Reshaping a minibinder against a bacterial AMP-binding enzyme domain

Target, an AMP-binding enzyme C-terminal domain-containing protein: MIISGGENVYCAEVENALASHAEILDAAVYGRADEKWGEVPVAAVVLRPGSTLDLDALRTFLDAHLARFKQPKAVVVLDVLPRNAGGKVIKSILRDRDPGSC

Starting binder, 92 residues: SRAYRRVYKEYLEIGYSMLESLLSRTRREGFRKDKEISGIIADAFIALSRAQRQLKRGASERELRRTLSRVPRLLRKAYSRYRRLVEEKRSQ

Computed backbone of the complex, before any changes:
Amino acid sequence: MIISGGENVYCAEVENALASHAEILDAAVYGRADEKWGEVPVAAVVLRPGSTLDLDALRTFLDAHLARFKQPKAVVVLDVLPRNAGGKVIKSILRDRDPGSC
Amino acid sequence: SRAYRRVYKEYLEIGYSMLESLLSRTRREGFRKDKEISGIIADAFIALSRAQRQLKRGASERELRRTLSRVPRLLRKAYSRYRRLVEEKRSQ
Repeated sequence: MIISGGENVYCAEVENALASHAEILDAAVYGRADEKWGEVPVAAVVLRPGSTLDLDALRTFLDAHLARFKQPKAVVVLDVLPRNAGGKVIKSILRDRDPGSC
Repeated sequence: SRAYRRVYKEYLEIGYSMLESLLSRTRREGFRKDKEISGIIADAFIALSRAQRQLKRGASERELRRTLSRVPRLLRKAYSRYRRLVEEKRSQ
């Protein structure tokens, strides 16, 4: 769970919406510290080969699935998500390597 | 042809087991904020995750070996750093 602007954002809800996108092969949502919101959702995505996805395109897609405050404020494209043996994404690695953090 | 896949599946299971044990020990000792050990552990998880995806896609033995080539060195470095951190903690 991420608290963004005083609102609860549940990563699983956002991840489920991302999974419905035709160009997204894998997705995880993690929290990034933000001066305005305290914390914001970031989408880490693995895309189909040759595909691109920027934040504007992602938000246009998500407008049909999620309230605006739940939507990621950034998207990070990766070639693989780091997972443990049980198949769970290791979000601490995503946060530590987040290009948008200082 | 397929025999190498079973060998590499077992290699990945062992690698994940060792790495998860080290991560757990690192957290219990309070070393999570050490950037050196955290970075090495992260690099190893990424290498294992990439190899697992490659294995599922039917990648060649050569490709798997290349992806996994760093893992023994990363594990040795992580254990060495872990021991050093334990010794420093005991000296305080």

The target site combines loop residues D79 to A85 and I90 with a helical stretch from S92 to R97. The binder meets it with its first two helices. All structures and outcomes here are computational predictions, judged at the interface rather than measured. Each mutant is compared with the parent, the best design so far.

Problem. Binder E20 hydrogen-bonds to the backbone of target A85, while binder R50 forms a salt bridge with target D79 and rests on V80. What does E20Y/R50I do?

Solution. It brings a large predicted loss, with no reliable pose. Removing polar links at both ends of the site may be responsible.

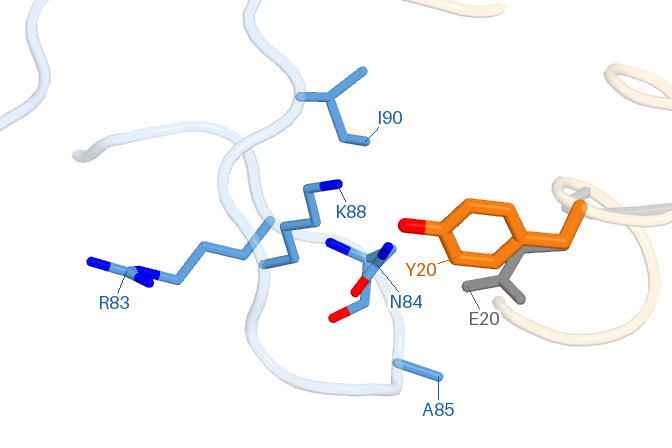
E20Y laid onto the parent's pose near target N84 and A85, with the old side chain gray, the new one orange and target residues blue. Here and below, any dashes link polar atoms that lie close in one sampled model; the discussion ignores those that don't recur across predictions.

Problem. Binder A42 lies against target I93, and binder E20 bonds to target A85. How does E20Q/A42I fare?

Solution. It ranks far lower and finds no convincing placement. Branched isoleucine may fit poorly, or the lost charge may matter.

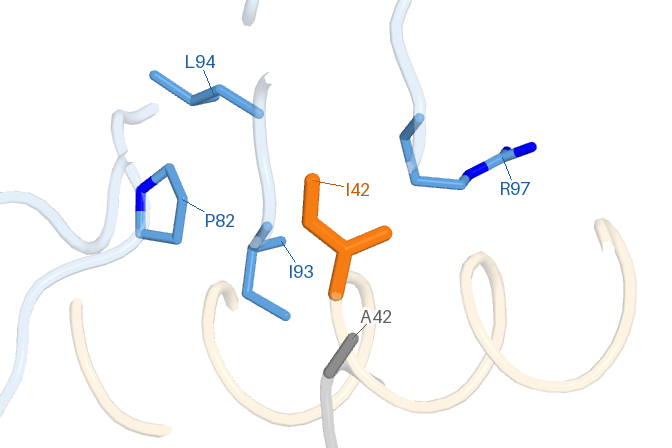
A42I beside target P82, I93 and R97.

Problem. Binder G39 grazes target R97, binder A42 meets target I93, and binder R50 pairs with target D79. What follows from G39D/A42L/R50G?

Solution. The predicted loss is large and the pose uncertain. Glycine removes the salt bridge and may loosen the helix, but no replacement can be blamed individually.

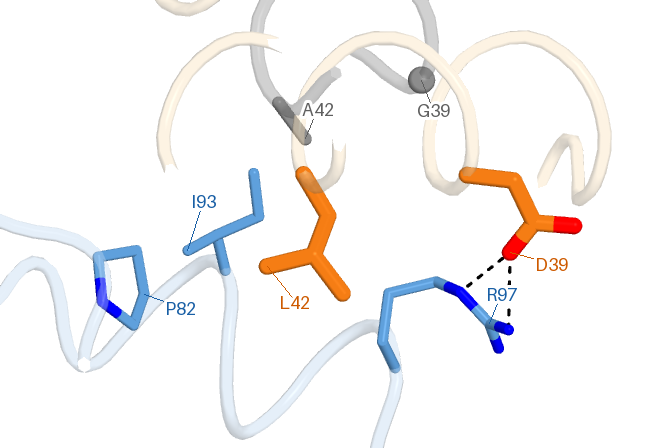
A42L and G39D near target I93 and R97.

Problem. Binder R50 and R53 hold target D79 by its side chain and backbone, respectively. What about R50E/R53H?

Solution. This mutant ranks far lower, without a dependable pose. Glutamate probably repels the target's aspartate, and histidine has less reach than arginine.

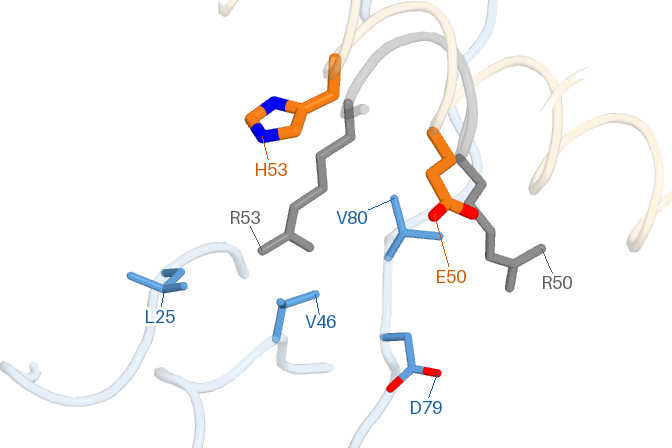
R53H and R50E by target D79 and V80.

Problem. Binder A42, D43 and R53 contact target I93, R97 and D79, respectively, D43 through a salt bridge. How does A42K/D43A/R53Y compare?

Solution. A large loss is predicted, and docking is unresolved. Removing an acid and adding a lysine near target R97 plausibly turns attraction into repulsion.

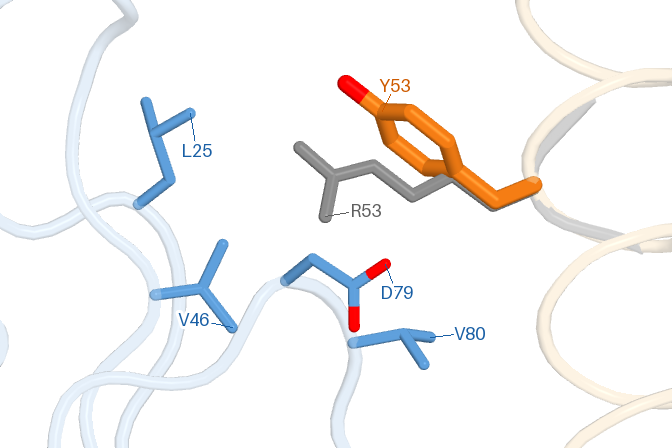
R53Y laid onto the parent's pose near target D79 and V80.

Problem. Binder E20 bonds to target A85, and binder D43 pairs with target R97. What happens with E20Y/D43E?

Solution. It ranks lower and docks differently. Binder Y20 now hydrogen-bonds to target D26 and lies against target V46 and V80, while binder E43 has no lasting partner. The new contacts apparently do not repay the old ones.

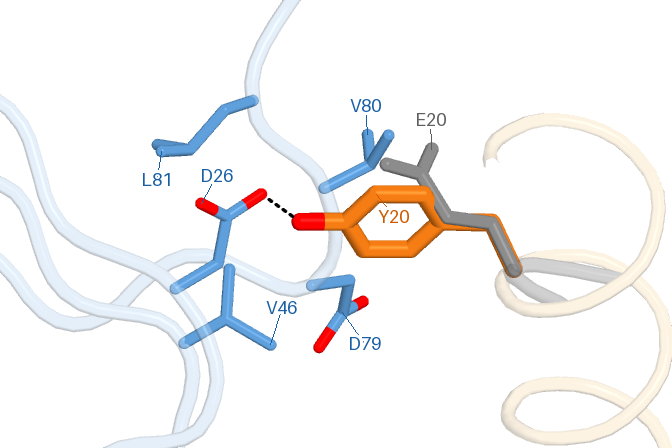
E20Y near target D26, V46 and V80, with the old binder laid onto the new pose.

Problem. Binder R32 brushes target S92, and binder I46 leans on target R97. Binder S49 touches target P82 and bonds to the R83 backbone. What does R32S/I46F/S49K give?

Solution. It gives a large predicted loss and no trustworthy pose. Two bigger side chains may crowd the target loop.

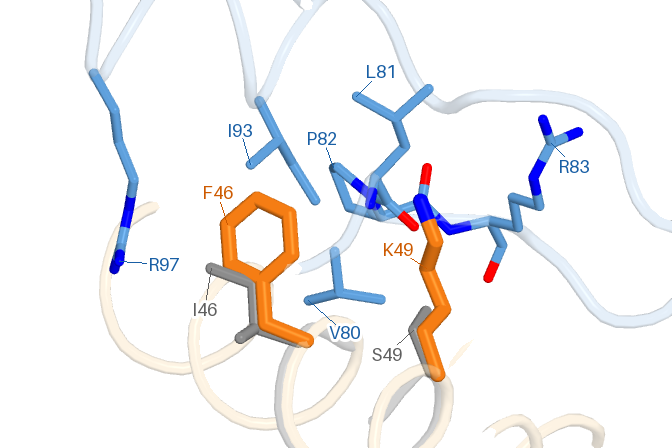
S49K and I46F laid onto the parent's pose near target P82, R83 and R97.

Problem. Binder S49 sits against target P82 and bonds to R83. What is the effect of S49T alone?

Solution. The mutant ranks lower. Threonine keeps the bond but touches target V80 and R83 instead of P82. Binder R32 gains a salt bridge to target D96, binder A42 moves from target I93 to R97, and binder I46 loses target R97. One extra methyl seems enough to disturb the fit.

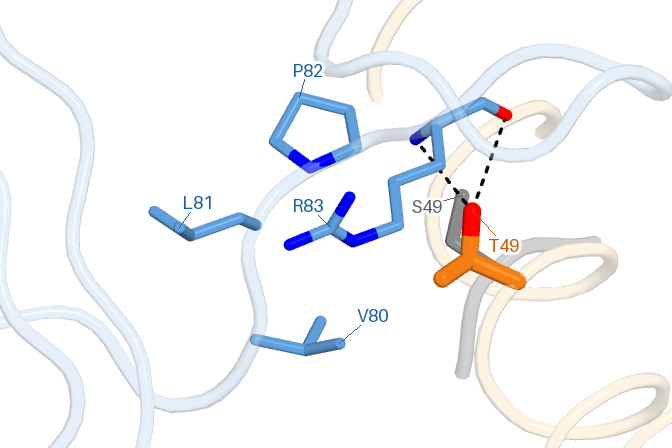
S49T beside target V80, P82 and R83.

Problem. Binder Y16 covers target N84 and A85. How does Y16F do?

Solution. A loss is predicted. The ring keeps both contacts, and binder R27 gains a hydrogen bond to target S92, so the contacts do not explain the result.

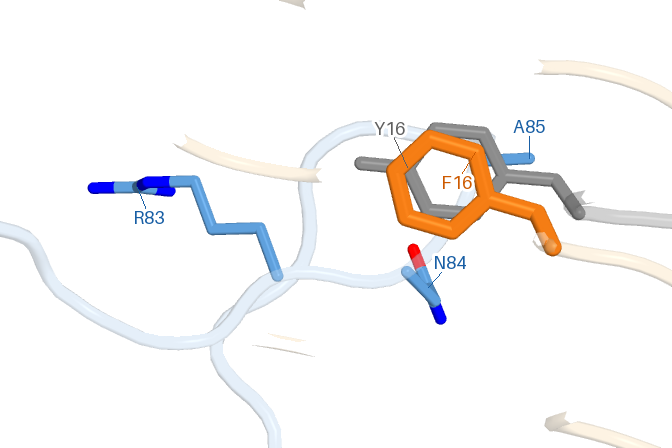
Y16F against target N84 and A85.

Problem. Binder L23 has no consistent contact with the target. What does L23Y change?

Solution. It yields a predicted gain and becomes the parent. Tyrosine hydrogen-bonds to target S92, probably because it offers reach and a hydroxyl that leucine lacks. Binder Y16 also bonds to the target R83 backbone, binder R32 pairs with target D96, and binder A42 trades target I93 for R97.

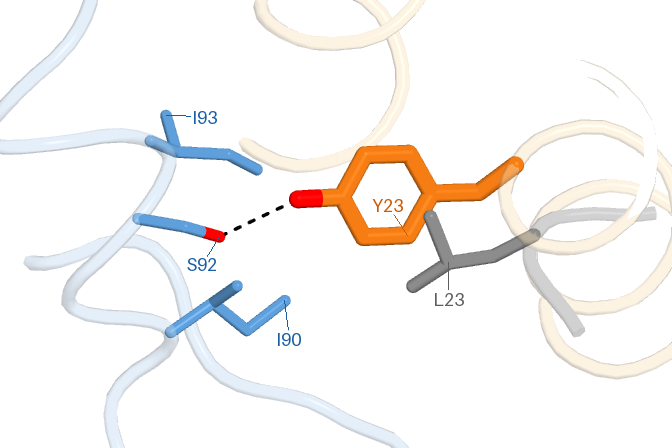
L23Y near target S92 and I93.

Problem. Binder Y23 bonds to target S92, binder F45 covers target I90 and I93, and binder Q52 skims target N84 and A85. Where does Y23S/F45M/Q52Y rank?

Solution. Far lower, with no settled pose. Serine is probably too short for the bond, and methionine lacks the ring's broad face.

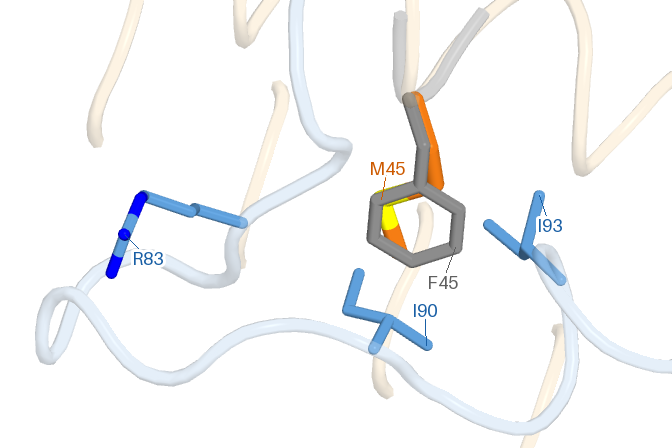
F45M near target I90 and I93.

Problem. Binder Y16 now bonds to the target R83 backbone as well as covering N84 and A85. What does Y16F do in this parent?

Solution. It again ranks lower. The packing survives, but the hydrogen bond goes. Losses in both parents suggest that the hydroxyl is useful, although the bond can account only for this one.

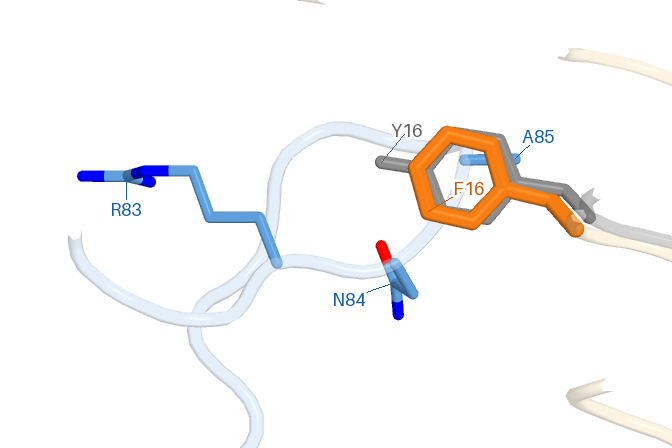
Y16F beside target R83, N84 and A85.

Problem. Binder A42 rests on target R97, binder I46 lightly touches target V80, P82 and R97, and binder S49 bonds to target R83. What comes of A42Q/I46Y/S49W?

Solution. The result is a predicted loss, with a shifted pose. Binder Q42 meets target V80 and P82, and joins binder K35 and S38 in bonding to target R97. Binder Y46 and W49 lie against target V80 and R83, respectively. However, binder Y16, E20, D43 and position 49 lose their polar links, perhaps because the added bulk displaces the helices.

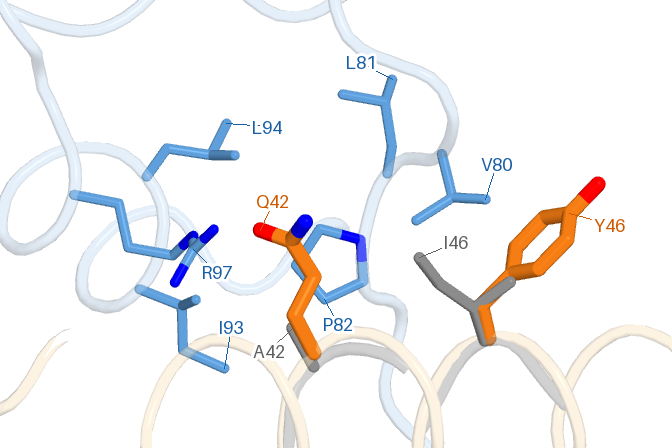
A42Q and I46Y near target V80, P82 and R97, with the old binder laid onto the new pose.

Problem. Binder R27 makes only glancing contact with target S92. How does R27V compare?

Solution. It ranks higher and is carried forward. Valine has no stable target contact, though binder A42 regains target I93. Any benefit seems indirect, and the contacts say little about why.

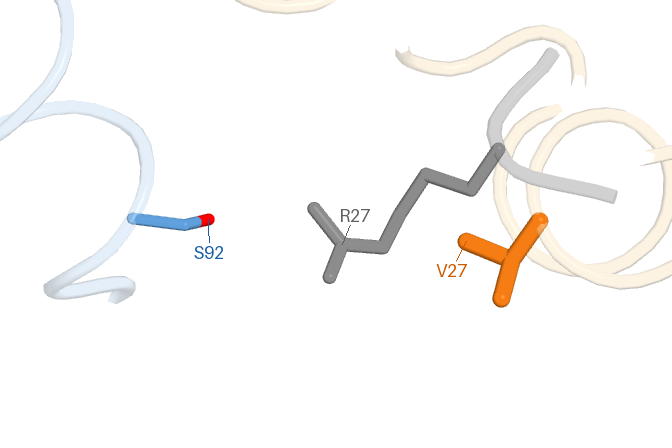
R27V near target S92.

Problem. Binder V27 has no regular partner, while binder A42 and I46 meet target I93 and R97, respectively. What does V27R/A42L/I46M do?

Solution. A predicted gain makes it the new parent. In a shifted pose, binder R27 forms a salt bridge with target D96, binder L42 spans target P82, I93 and R97, and binder M46 rests on target V80. Binder Y23 adds backbone bonds to target S92 and I93.

Binder D43 and R50 lose their salt bridges, and binder F45 leaves target I93. Fuller nonpolar packing and the new polar links may outweigh this, but the credit is shared. A42L appeared earlier in a losing mutant, and removing R27 had helped, so context evidently matters.

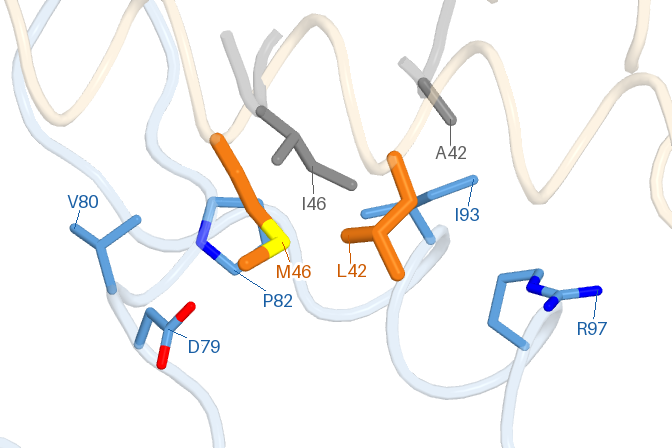
A42L and I46M against target V80, P82, I93 and R97.

Problem. Binder K33 hovers near target R95, D96 and S101, and binder F45 covers target P82 and I90. What is the outcome of K33R/F45D?

Solution. It ranks far lower, with no credible pose. The likelier cause is aspartate, which puts a charge against a nonpolar patch.

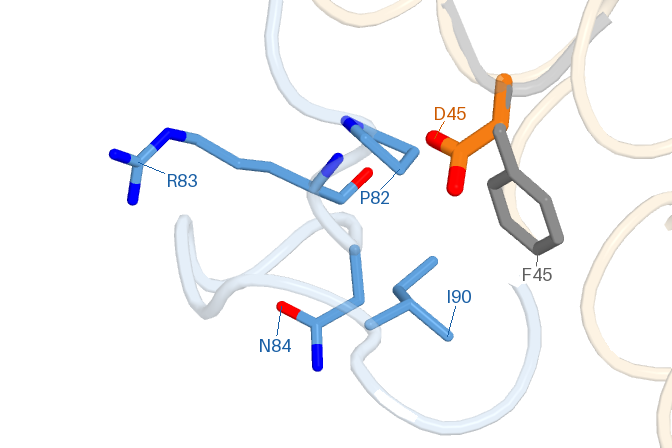
F45D laid onto the parent's pose near target P82 and I90.

Problem. Binder F45 covers target P82 and I90, binder M46 sits on target V80, and binder R50 just reaches target D79 and V80. How does F45W/M46E/R50A fare?

Solution. The predicted loss is large, and no clear pose emerges. Tryptophan may be too big, while glutamate would suit neither the target's valine nor its nearby aspartate.

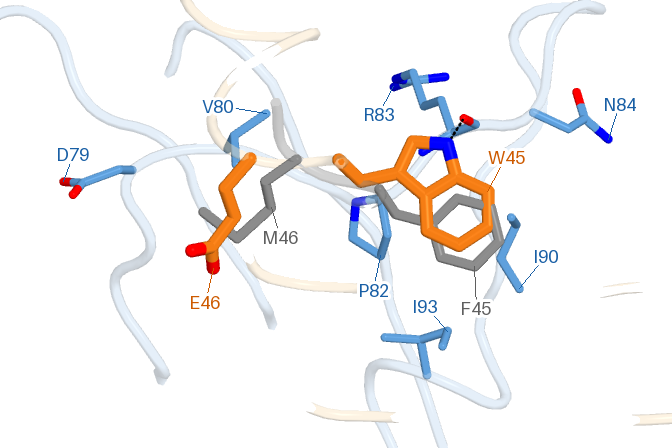
F45W and M46E near target V80, P82 and I90.

Problem. Binder R32 lies against target D96 and forms a salt bridge with it, and binder S38 touches target R97. What does R32H/S38A bring?

Solution. It ranks higher and is kept. Binder H32 still touches target D96 without the salt bridge, and binder A38 meets target D96 and R97. Binder K35 exchanges its bond to target R97 for bonds to S101 and the D96 backbone. Binder I41 reaches target I93, while binder R53 loses a salt bridge to target D26. Smaller side chains may let this end settle closer, though neither replacement is tested alone.

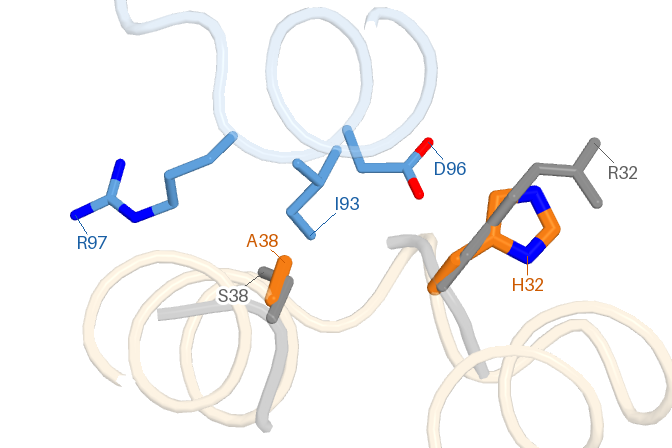
S38A and R32H beside target D96 and R97.

That mutant is the best overall and ranks far higher than the start, with a confidently predicted interface. It carries L23Y/R32H/S38A/A42L/I46M, position 27 having returned to arginine.

Final binder: SRAYRRVYKEYLEIGYSMLESLYSRTRREGFHKDKEIAGIILDAFMALSRAQRQLKRGASERELRRTLSRVPRLLRKAYSRYRRLVEEKRSQ

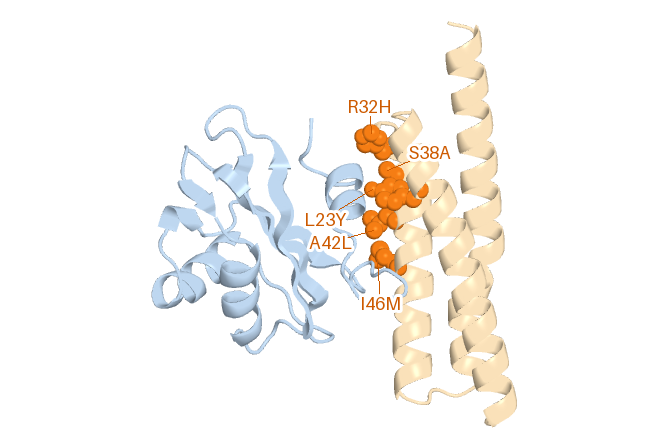
The final complex, with the target pale blue, the binder pale orange and side chains that differ from the start as orange spheres.

The predictions favor a nonpolar center, with binder I41, L42, F45 and M46 covering target V80, P82, I90 and I93. Along the target's R83 to A85 backbone, they favor hydrogen-bonding side chains: binder Y16, E20, a small S49 and Q52. At the target helix, they favor tyrosine at binder position 23 for target S92 and I93. Binder R27, H32, K35 and a small A38 gather around target D96, although arginine at 27 forms its salt bridge only in the shifted pose.

The predictions disfavor removing the hydroxyl of binder Y16 or enlarging binder S49. Less certainly, since the evidence comes from combined replacements, they argue against acids at binder positions 45, 46 and 50 and against replacing binder E20 or F45. Individual salt bridges appear expendable when the surrounding fit improves.